# Designing a nanobody against a biotin carboxyl carrier protein

The target was the biotin carboxyl carrier subunit of acetyl-CoA carboxylase from Robertkochia marina, or possibly one domain of it.

Target sequence: MPERYRARVNDKHEFSLSEDDLKGLDIVKTDDDTYHIIYNNQSVFLRVIKSDSSSGVYQMEMDGALFDITLEKPLDLFIKEMGFSVGKGALVDRVTAPMPGLLLDVYVEEGQEVEKDEPLLVLEAMKMENVILSPRKGVISGIMQEKGQTVDKGTELISFE

Starting nanobody: QVQLQESGGGLVQAGGSLRLTCALSERVSNINPMGWFRQPPGKEREFVASLNWIDGRTHYTDSVKGRFTISRDNAENTLYLQMNSLKTEDTAVYYCAAYIRDPDDPNVLQLYWGQGTQVTVSS

Folding the sequences together gives this model.
Amino acid sequence: MPERYRARVNDKHEFSLSEDDLKGLDIVKTDDDTYHIIYNNQSVFLRVIKSDSSSGVYQMEMDGALFDITLEKPLDLFIKEMGFSVGKGALVDRVTAPMPGLLLDVYVEEGQEVEKDEPLLVLEAMKMENVILSPRKGVISGIMQEKGQTVDKGTELISFE
Amino acid sequence: QVQLQESGGGLVQAGGSLRLTCALSERVSNINPMGWFRQPPGKEREFVASLNWIDGRTHYTDSVKGRFTISRDNAENTLYLQMNSLKTEDTAVYYCAAYIRDPDDPNVLQLYWGQGTQVTVSS
């Protein structure tokens, strides 16, 4: 059974796609980041500028115009809601809220040494208590939110030295 | 690919009991909380109960306190919901949910849902 994907382009346009939609696509990769497409008897050249398959976020250029694309796989509805904006391959120096929620408790203080996976705080989302664990060993340099505050996804909670 | 499978739903008379089971399709060591939600006919999905996988604390919506018990087995592969003294208003599709940390990015929590199991309480 073909799975359905959802693409959002420039935060305005949504498309529901399946593998069957790909069968009629006349597309050839012409360079490491460039594709040639024949659509409605017209040649279209597409350049991929950014590609982050783990987050489903892409940026593409076509005819000098930029397109921001978010791709949702059937299972990505569960994953995308919990992603952090912390860059891959960079040293993790902060913890951000993975979803909107209520900060129920903070277990650590500025200057405290913590180990990887040590409980830092509790964030209530969807009535479920999420214990946010330290992503690394380190020393807490800042605690940006207080118990009882409501936070949005991406709000900085904890920073490391 | 982690999947959640609910079982144990069915038709039961008011005052009766059912035990729901939620099994993961593979072993997962990164569970944060797990819980049960339900969707009554014509209504939005609502919270029922949760279990904090790290410290074992449980939470219940007020309408089920004292009647429902959330628990897990010692192998930690399975979540249970024991439903006693069932009422007609407990009729709903029951869903299992889990937050699981991404093994490659510890700042990412992933929410997984089961397919749901129907519970019907007749008077």

The site lay in the target's C-terminal half, on strands and loops including V92 to M99 and V122 to P135. Residues are numbered sequentially along each chain, not by an antibody scheme. All structures and binding changes here were computed for each variant, and none was measured.

Each design was built on and compared with the parent sequence, the best so far. At first this was the starting nanobody, which had no reliably modelled binding position.

## CDR3 and the floor of CDR1

The first design, R101D in CDR3, was expected to reduce affinity. Neither the arginine nor the aspartate version docked convincingly, so contacts could not explain the difference.

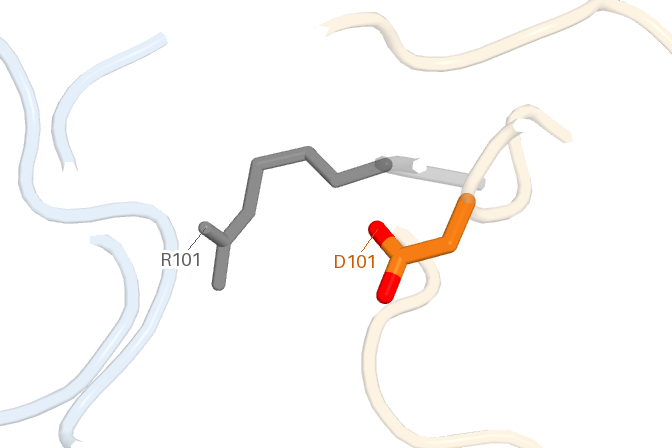
R101D, with the old binder overlaid on the new pose and no target residue near enough to draw; close-ups show old side chains in gray, new ones in orange and target residues in blue. Throughout, dashed lines are the polar contacts of just the one model drawn; some don't hold up in repeat predictions, and the text doesn't count them.

P106Y/N107L, also in CDR3, was predicted to stabilize the complex greatly. A defined pose appeared, with Y106 lying against target K116, D117, S134 and P135 and hydrogen bonding to D117, while L107 met target V95. An aromatic ring and a leucine plausibly suited these partly nonpolar surfaces, though neither could be credited alone. This became the parent sequence.

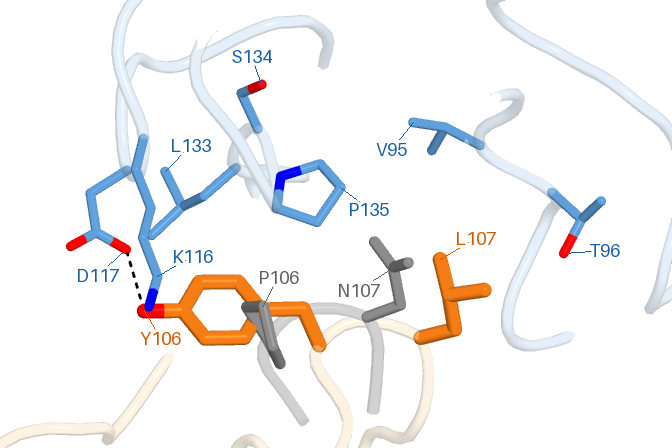
P106Y/N107L beside target V95, K116, D117, S134 and P135.

With Y99L in CDR3, the modelled interaction got much weaker. The tyrosine had rested on target M99, M128 and N130, and the leucine variant had no dependable pose. Methionines pack well against aromatic rings, which a smaller, branched side chain may have failed to replace.

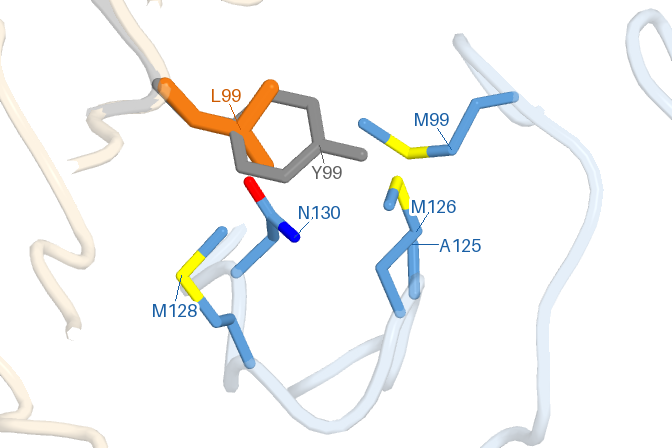
Y99L, overlaid on the parent's pose, with target M99, M128 and N130.

G35P in CDR1 was expected to reduce affinity sharply. The glycine had only grazed target M128, yet with proline the docking became uncertain. Proline adds bulk and restricts the backbone, so it may have crowded M128 or distorted the nanobody.

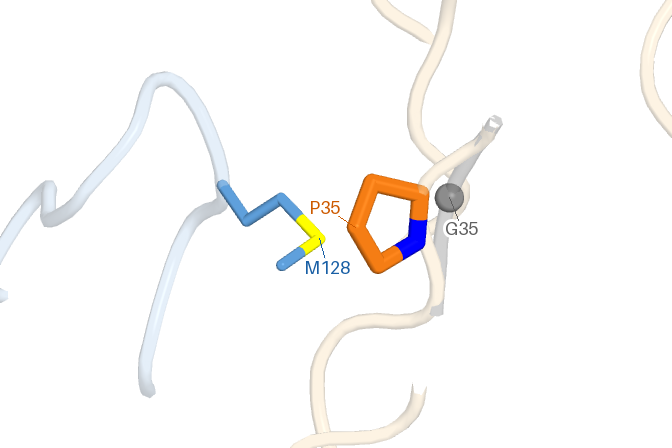
G35P, overlaid on the parent's pose, with target M128.

## CDR2 and CDR3 along the target's strands

S50N/Y106F was predicted to destabilize the complex severely. In the parent, S50 of CDR2 touched target M128 and Y106 hydrogen bonded to target D117, but the variant found no clear placement. Asparagine may have been too large, or phenylalanine's missing hydroxyl may have mattered. The pair left this unresolved.

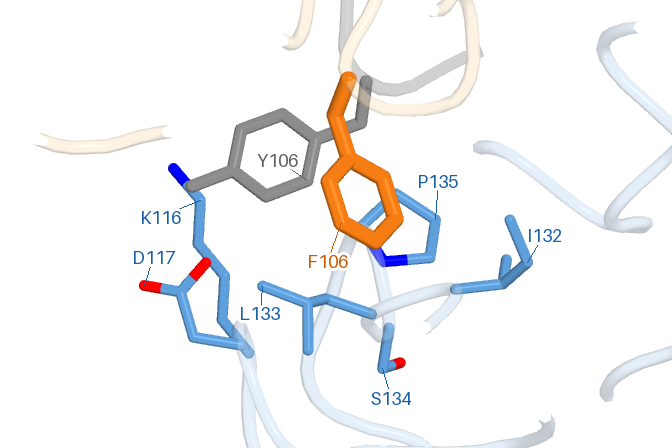
Y106F from S50N/Y106F, overlaid on the parent's pose, with target K116, D117, S134 and P135.

The modelled interaction became far weaker with R57K/L109W. R57 of CDR2 had formed a salt bridge with target E129, and L109 of CDR3 had nestled against target P98, M99 and N130. No trustworthy pose remained. Lysine keeps the charge but has less reach, and tryptophan may have overfilled the leucine's space, so either could have been responsible.

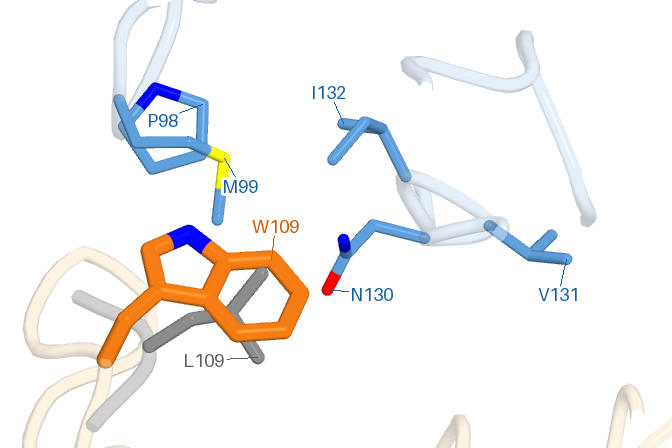
L109W from R57K/L109W, overlaid on the parent's pose, with target P98, M99 and N130.

R57F/D104G was expected to reduce affinity substantially. Binder R57 had paired with target E129 and binder D104 had touched target F84, whereas the variant could not be placed with confidence. Phenylalanine cannot form a salt bridge, and glycine may have loosened CDR3. Both designs that replaced R57 suggested it mattered, but each carried a second mutation.

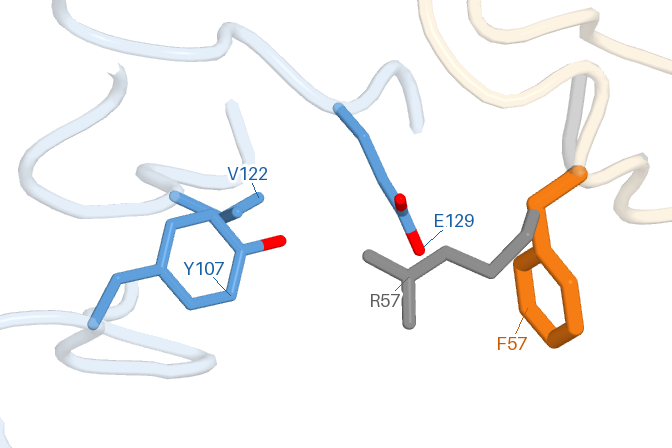
R57F from R57F/D104G, overlaid on the parent's pose, with target Y107, V122 and E129.

D55L in CDR2 was predicted to enhance affinity greatly. The aspartate had merely brushed target Y107, while leucine settled against target Y107, V122, E129 and V131. Removing a negative charge near E129 and covering nonpolar surface probably both helped.

Nearby, binder R57 gained a salt bridge to target D105, and binder N52 moved its hydrogen bond from the side chain of target E129 to its backbone. Binder N32 lost its hold on target N130 and V131. The design became the parent sequence.

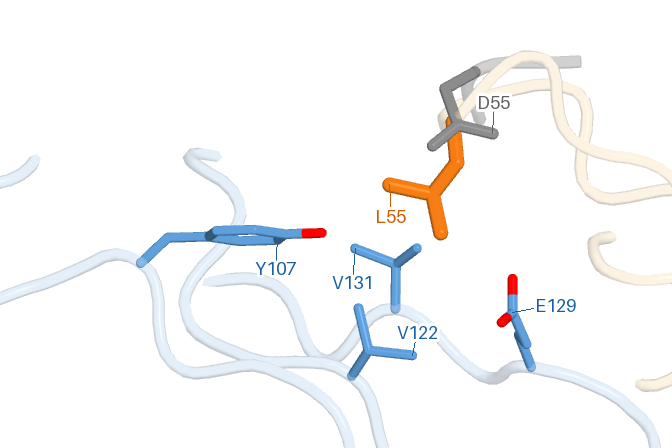
D55L, with the old binder overlaid on the new pose, among target Y107, V122, E129 and V131.

## Around target M128 and N130

With P33A in CDR1, the modelled interaction got stronger. Proline had pressed against target M128, E129 and N130, which alanine touched only lightly. However, binder N32 regained its contact with N130 and its hydrogen bond to the backbone of target V131. Binder I54 reached target L133, although L55 drew away from target Y107 and V122.

The smaller, less rigid residue may have let its neighbours sit better. P33A was carried into the parent sequence.

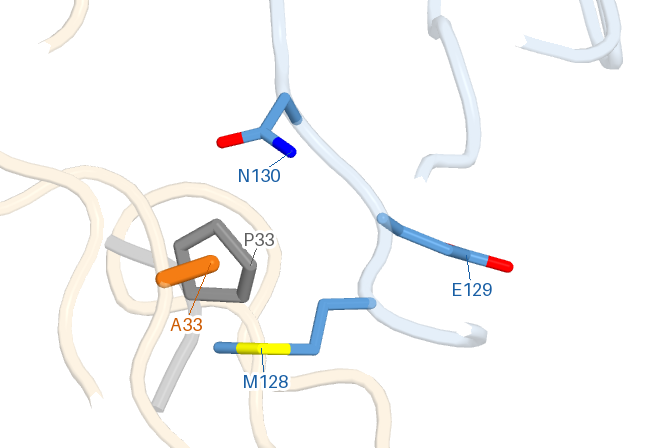
P33A facing target M128, E129 and N130.

Y99L, made on this newer parent, was predicted to destabilize the complex markedly. This time a pose survived, with leucine keeping target M99 and M128 but losing the tyrosine's contacts with M126 and N130. A new hydrogen bond from binder R57 to target Y107 did not compensate. Both results at this position suggested that the tyrosine's breadth was needed to span the patch.

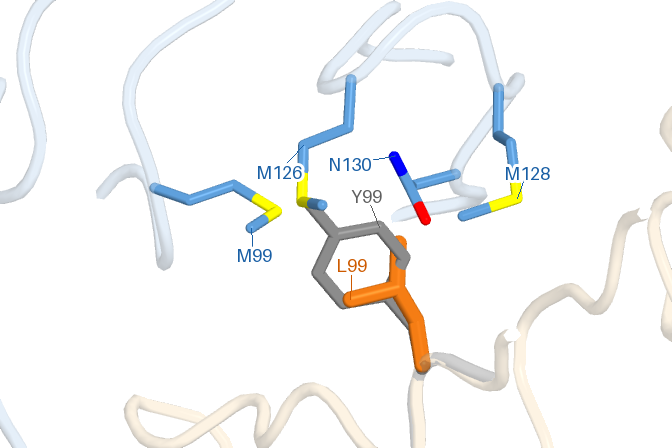
Y99L, with the old binder overlaid on the new pose, among target M99, M126, M128 and N130.

## The rim of the interface

D105N in CDR3 left predicted affinity essentially unchanged. Neither side chain engaged the target steadily, so the charge here seemed unimportant. Binder Y106 picked up target L133 without evident benefit, and the parent sequence was retained.

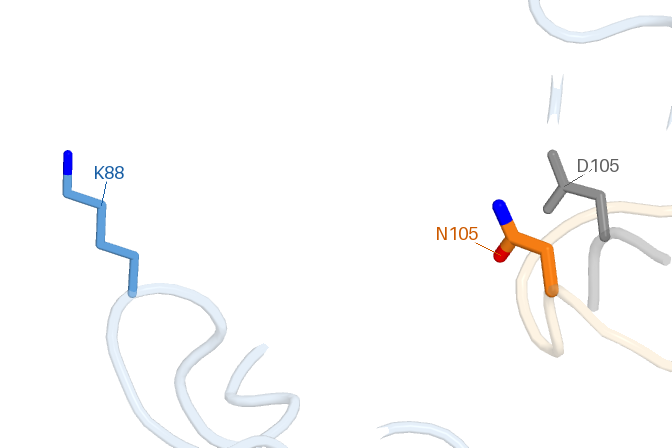
Binder D105N near target K88.

S29T/D104Y made no appreciable difference to the modelled interaction. Position 29 in CDR1 had no lasting contact before or after. Binder D104 also had none in this parent, whereas Y104 reached target R6, L77 and K80. These additions outside the main site brought the pair no net gain, and it was not kept.

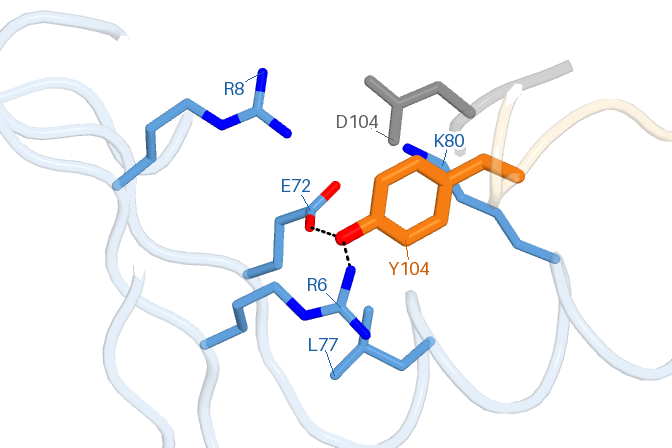
D104Y from S29T/D104Y, with the old binder overlaid on the new pose, near target R6, L77 and K80.

S29T alone was expected to leave affinity about the same. Threonine, like serine, stayed clear of the target, so its extra methyl group apparently had nothing to cover. Binder Y99 added a contact with target A125, but the parent stood.

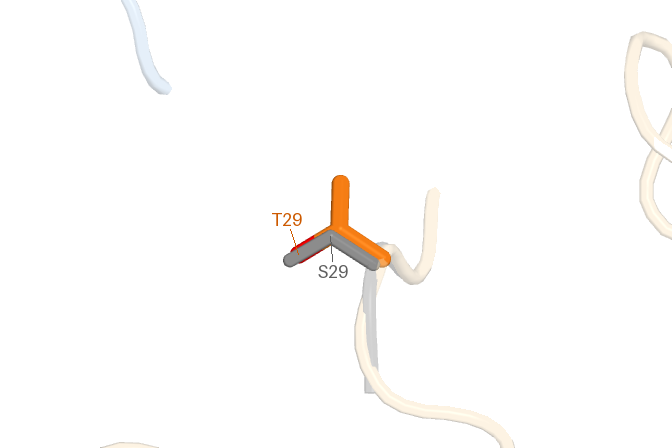
S29T, with the old binder overlaid on the new pose and no target residue near enough to draw.

H59K in CDR2 was predicted neither to stabilize nor to destabilize the complex, and was not adopted. Histidine had touched and hydrogen bonded to target E129. Lysine formed salt bridges with target E124 and E129 and lay against K127. Exposed salt bridges often barely repay the cost of shedding water and fixing a flexible chain, which may explain the tie.

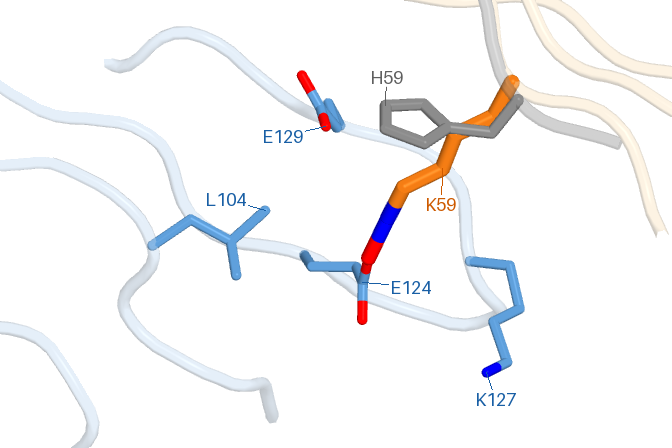
H59K near target E124, K127 and E129.

With L55I, the modelled interaction held steady. Both side chains rested on target V131, and binder A33 drew closer to target M128. The position seemed to need nonpolar bulk more than a particular branching pattern. Leucine stayed.

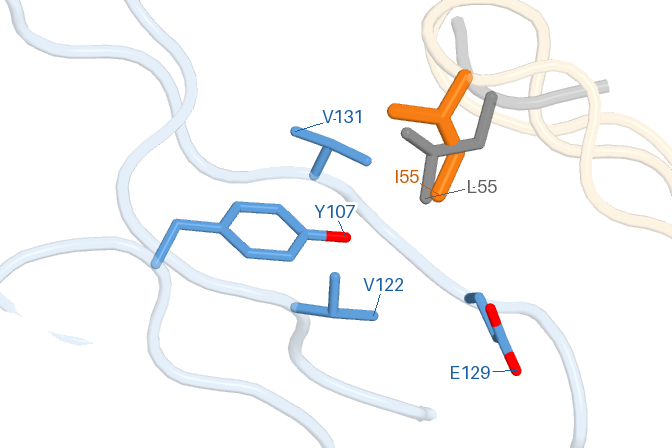
L55I beside target Y107, V122, E129 and V131.

D104S had little effect on expected affinity and was not kept. Neither aspartate nor serine made a persistent target contact, consistent with a tolerant position in this parent.

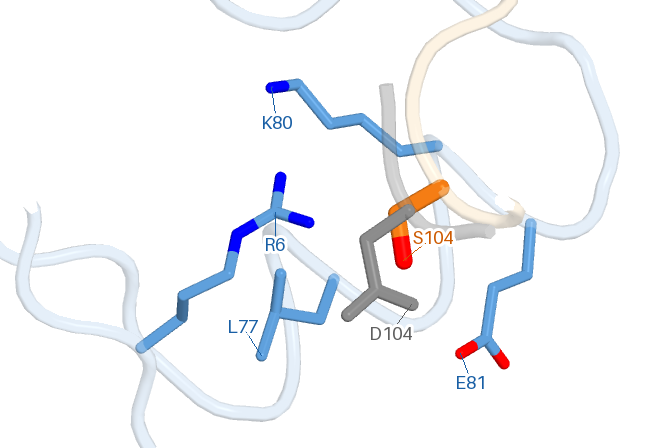
D104S, with the old binder overlaid on the new pose, near target R6, L77, K80 and E81.

## The whole interface

The best design carried P33A/D55L/P106Y/N107L. It had a confidently modelled interface and was predicted to bind far more strongly than the starting nanobody.

Final sequence: QVQLQESGGGLVQAGGSLRLTCALSERVSNINAMGWFRQPPGKEREFVASLNWILGRTHYTDSVKGRFTISRDNAENTLYLQMNSLKTEDTAVYYCAAYIRDPDDYLVLQLYWGQGTQVTVSS

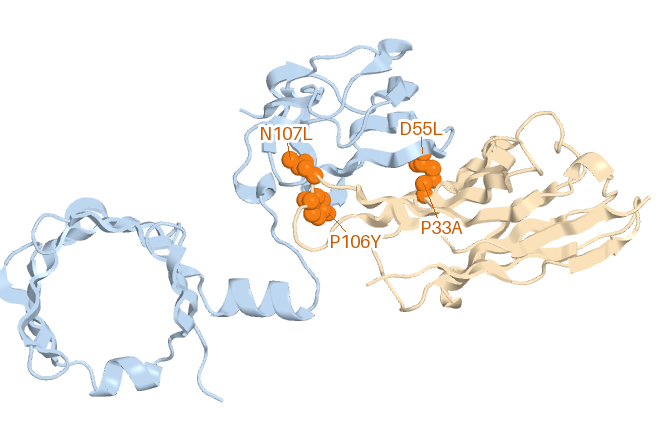
The final complex, with the target in pale blue, the binder in pale orange and side chains that differ from the start as orange spheres.

The predictions favored broad aromatic and aliphatic cover for the target's methionines. Binder Y99 spanned M99, M126, M128 and N130, supported by L109, L111 and the framework's F37 and W113. They also favored binder Y106 with L107 around target D117, P135 and V95, and leucine or isoleucine at binder position 55, against target V131.

Polar contacts completed the modelled interface. Binder R57 paired with target D105 and E129, and either histidine or lysine at position 59 engaged E129. Binder N32, S50 and N52 hydrogen bonded to the target backbone, with alanine preferred over proline at binder position 33.

In the binder, the predictions argued against leucine at 99, proline at 35 and aspartate at 55. Changes at 50, 57 and 109, or removal of the Y106 hydroxyl, looked risky but were tested only in pairs. The mutations tried at 29, 104 and 105 on the final design offered no predicted gain, even when they added contacts.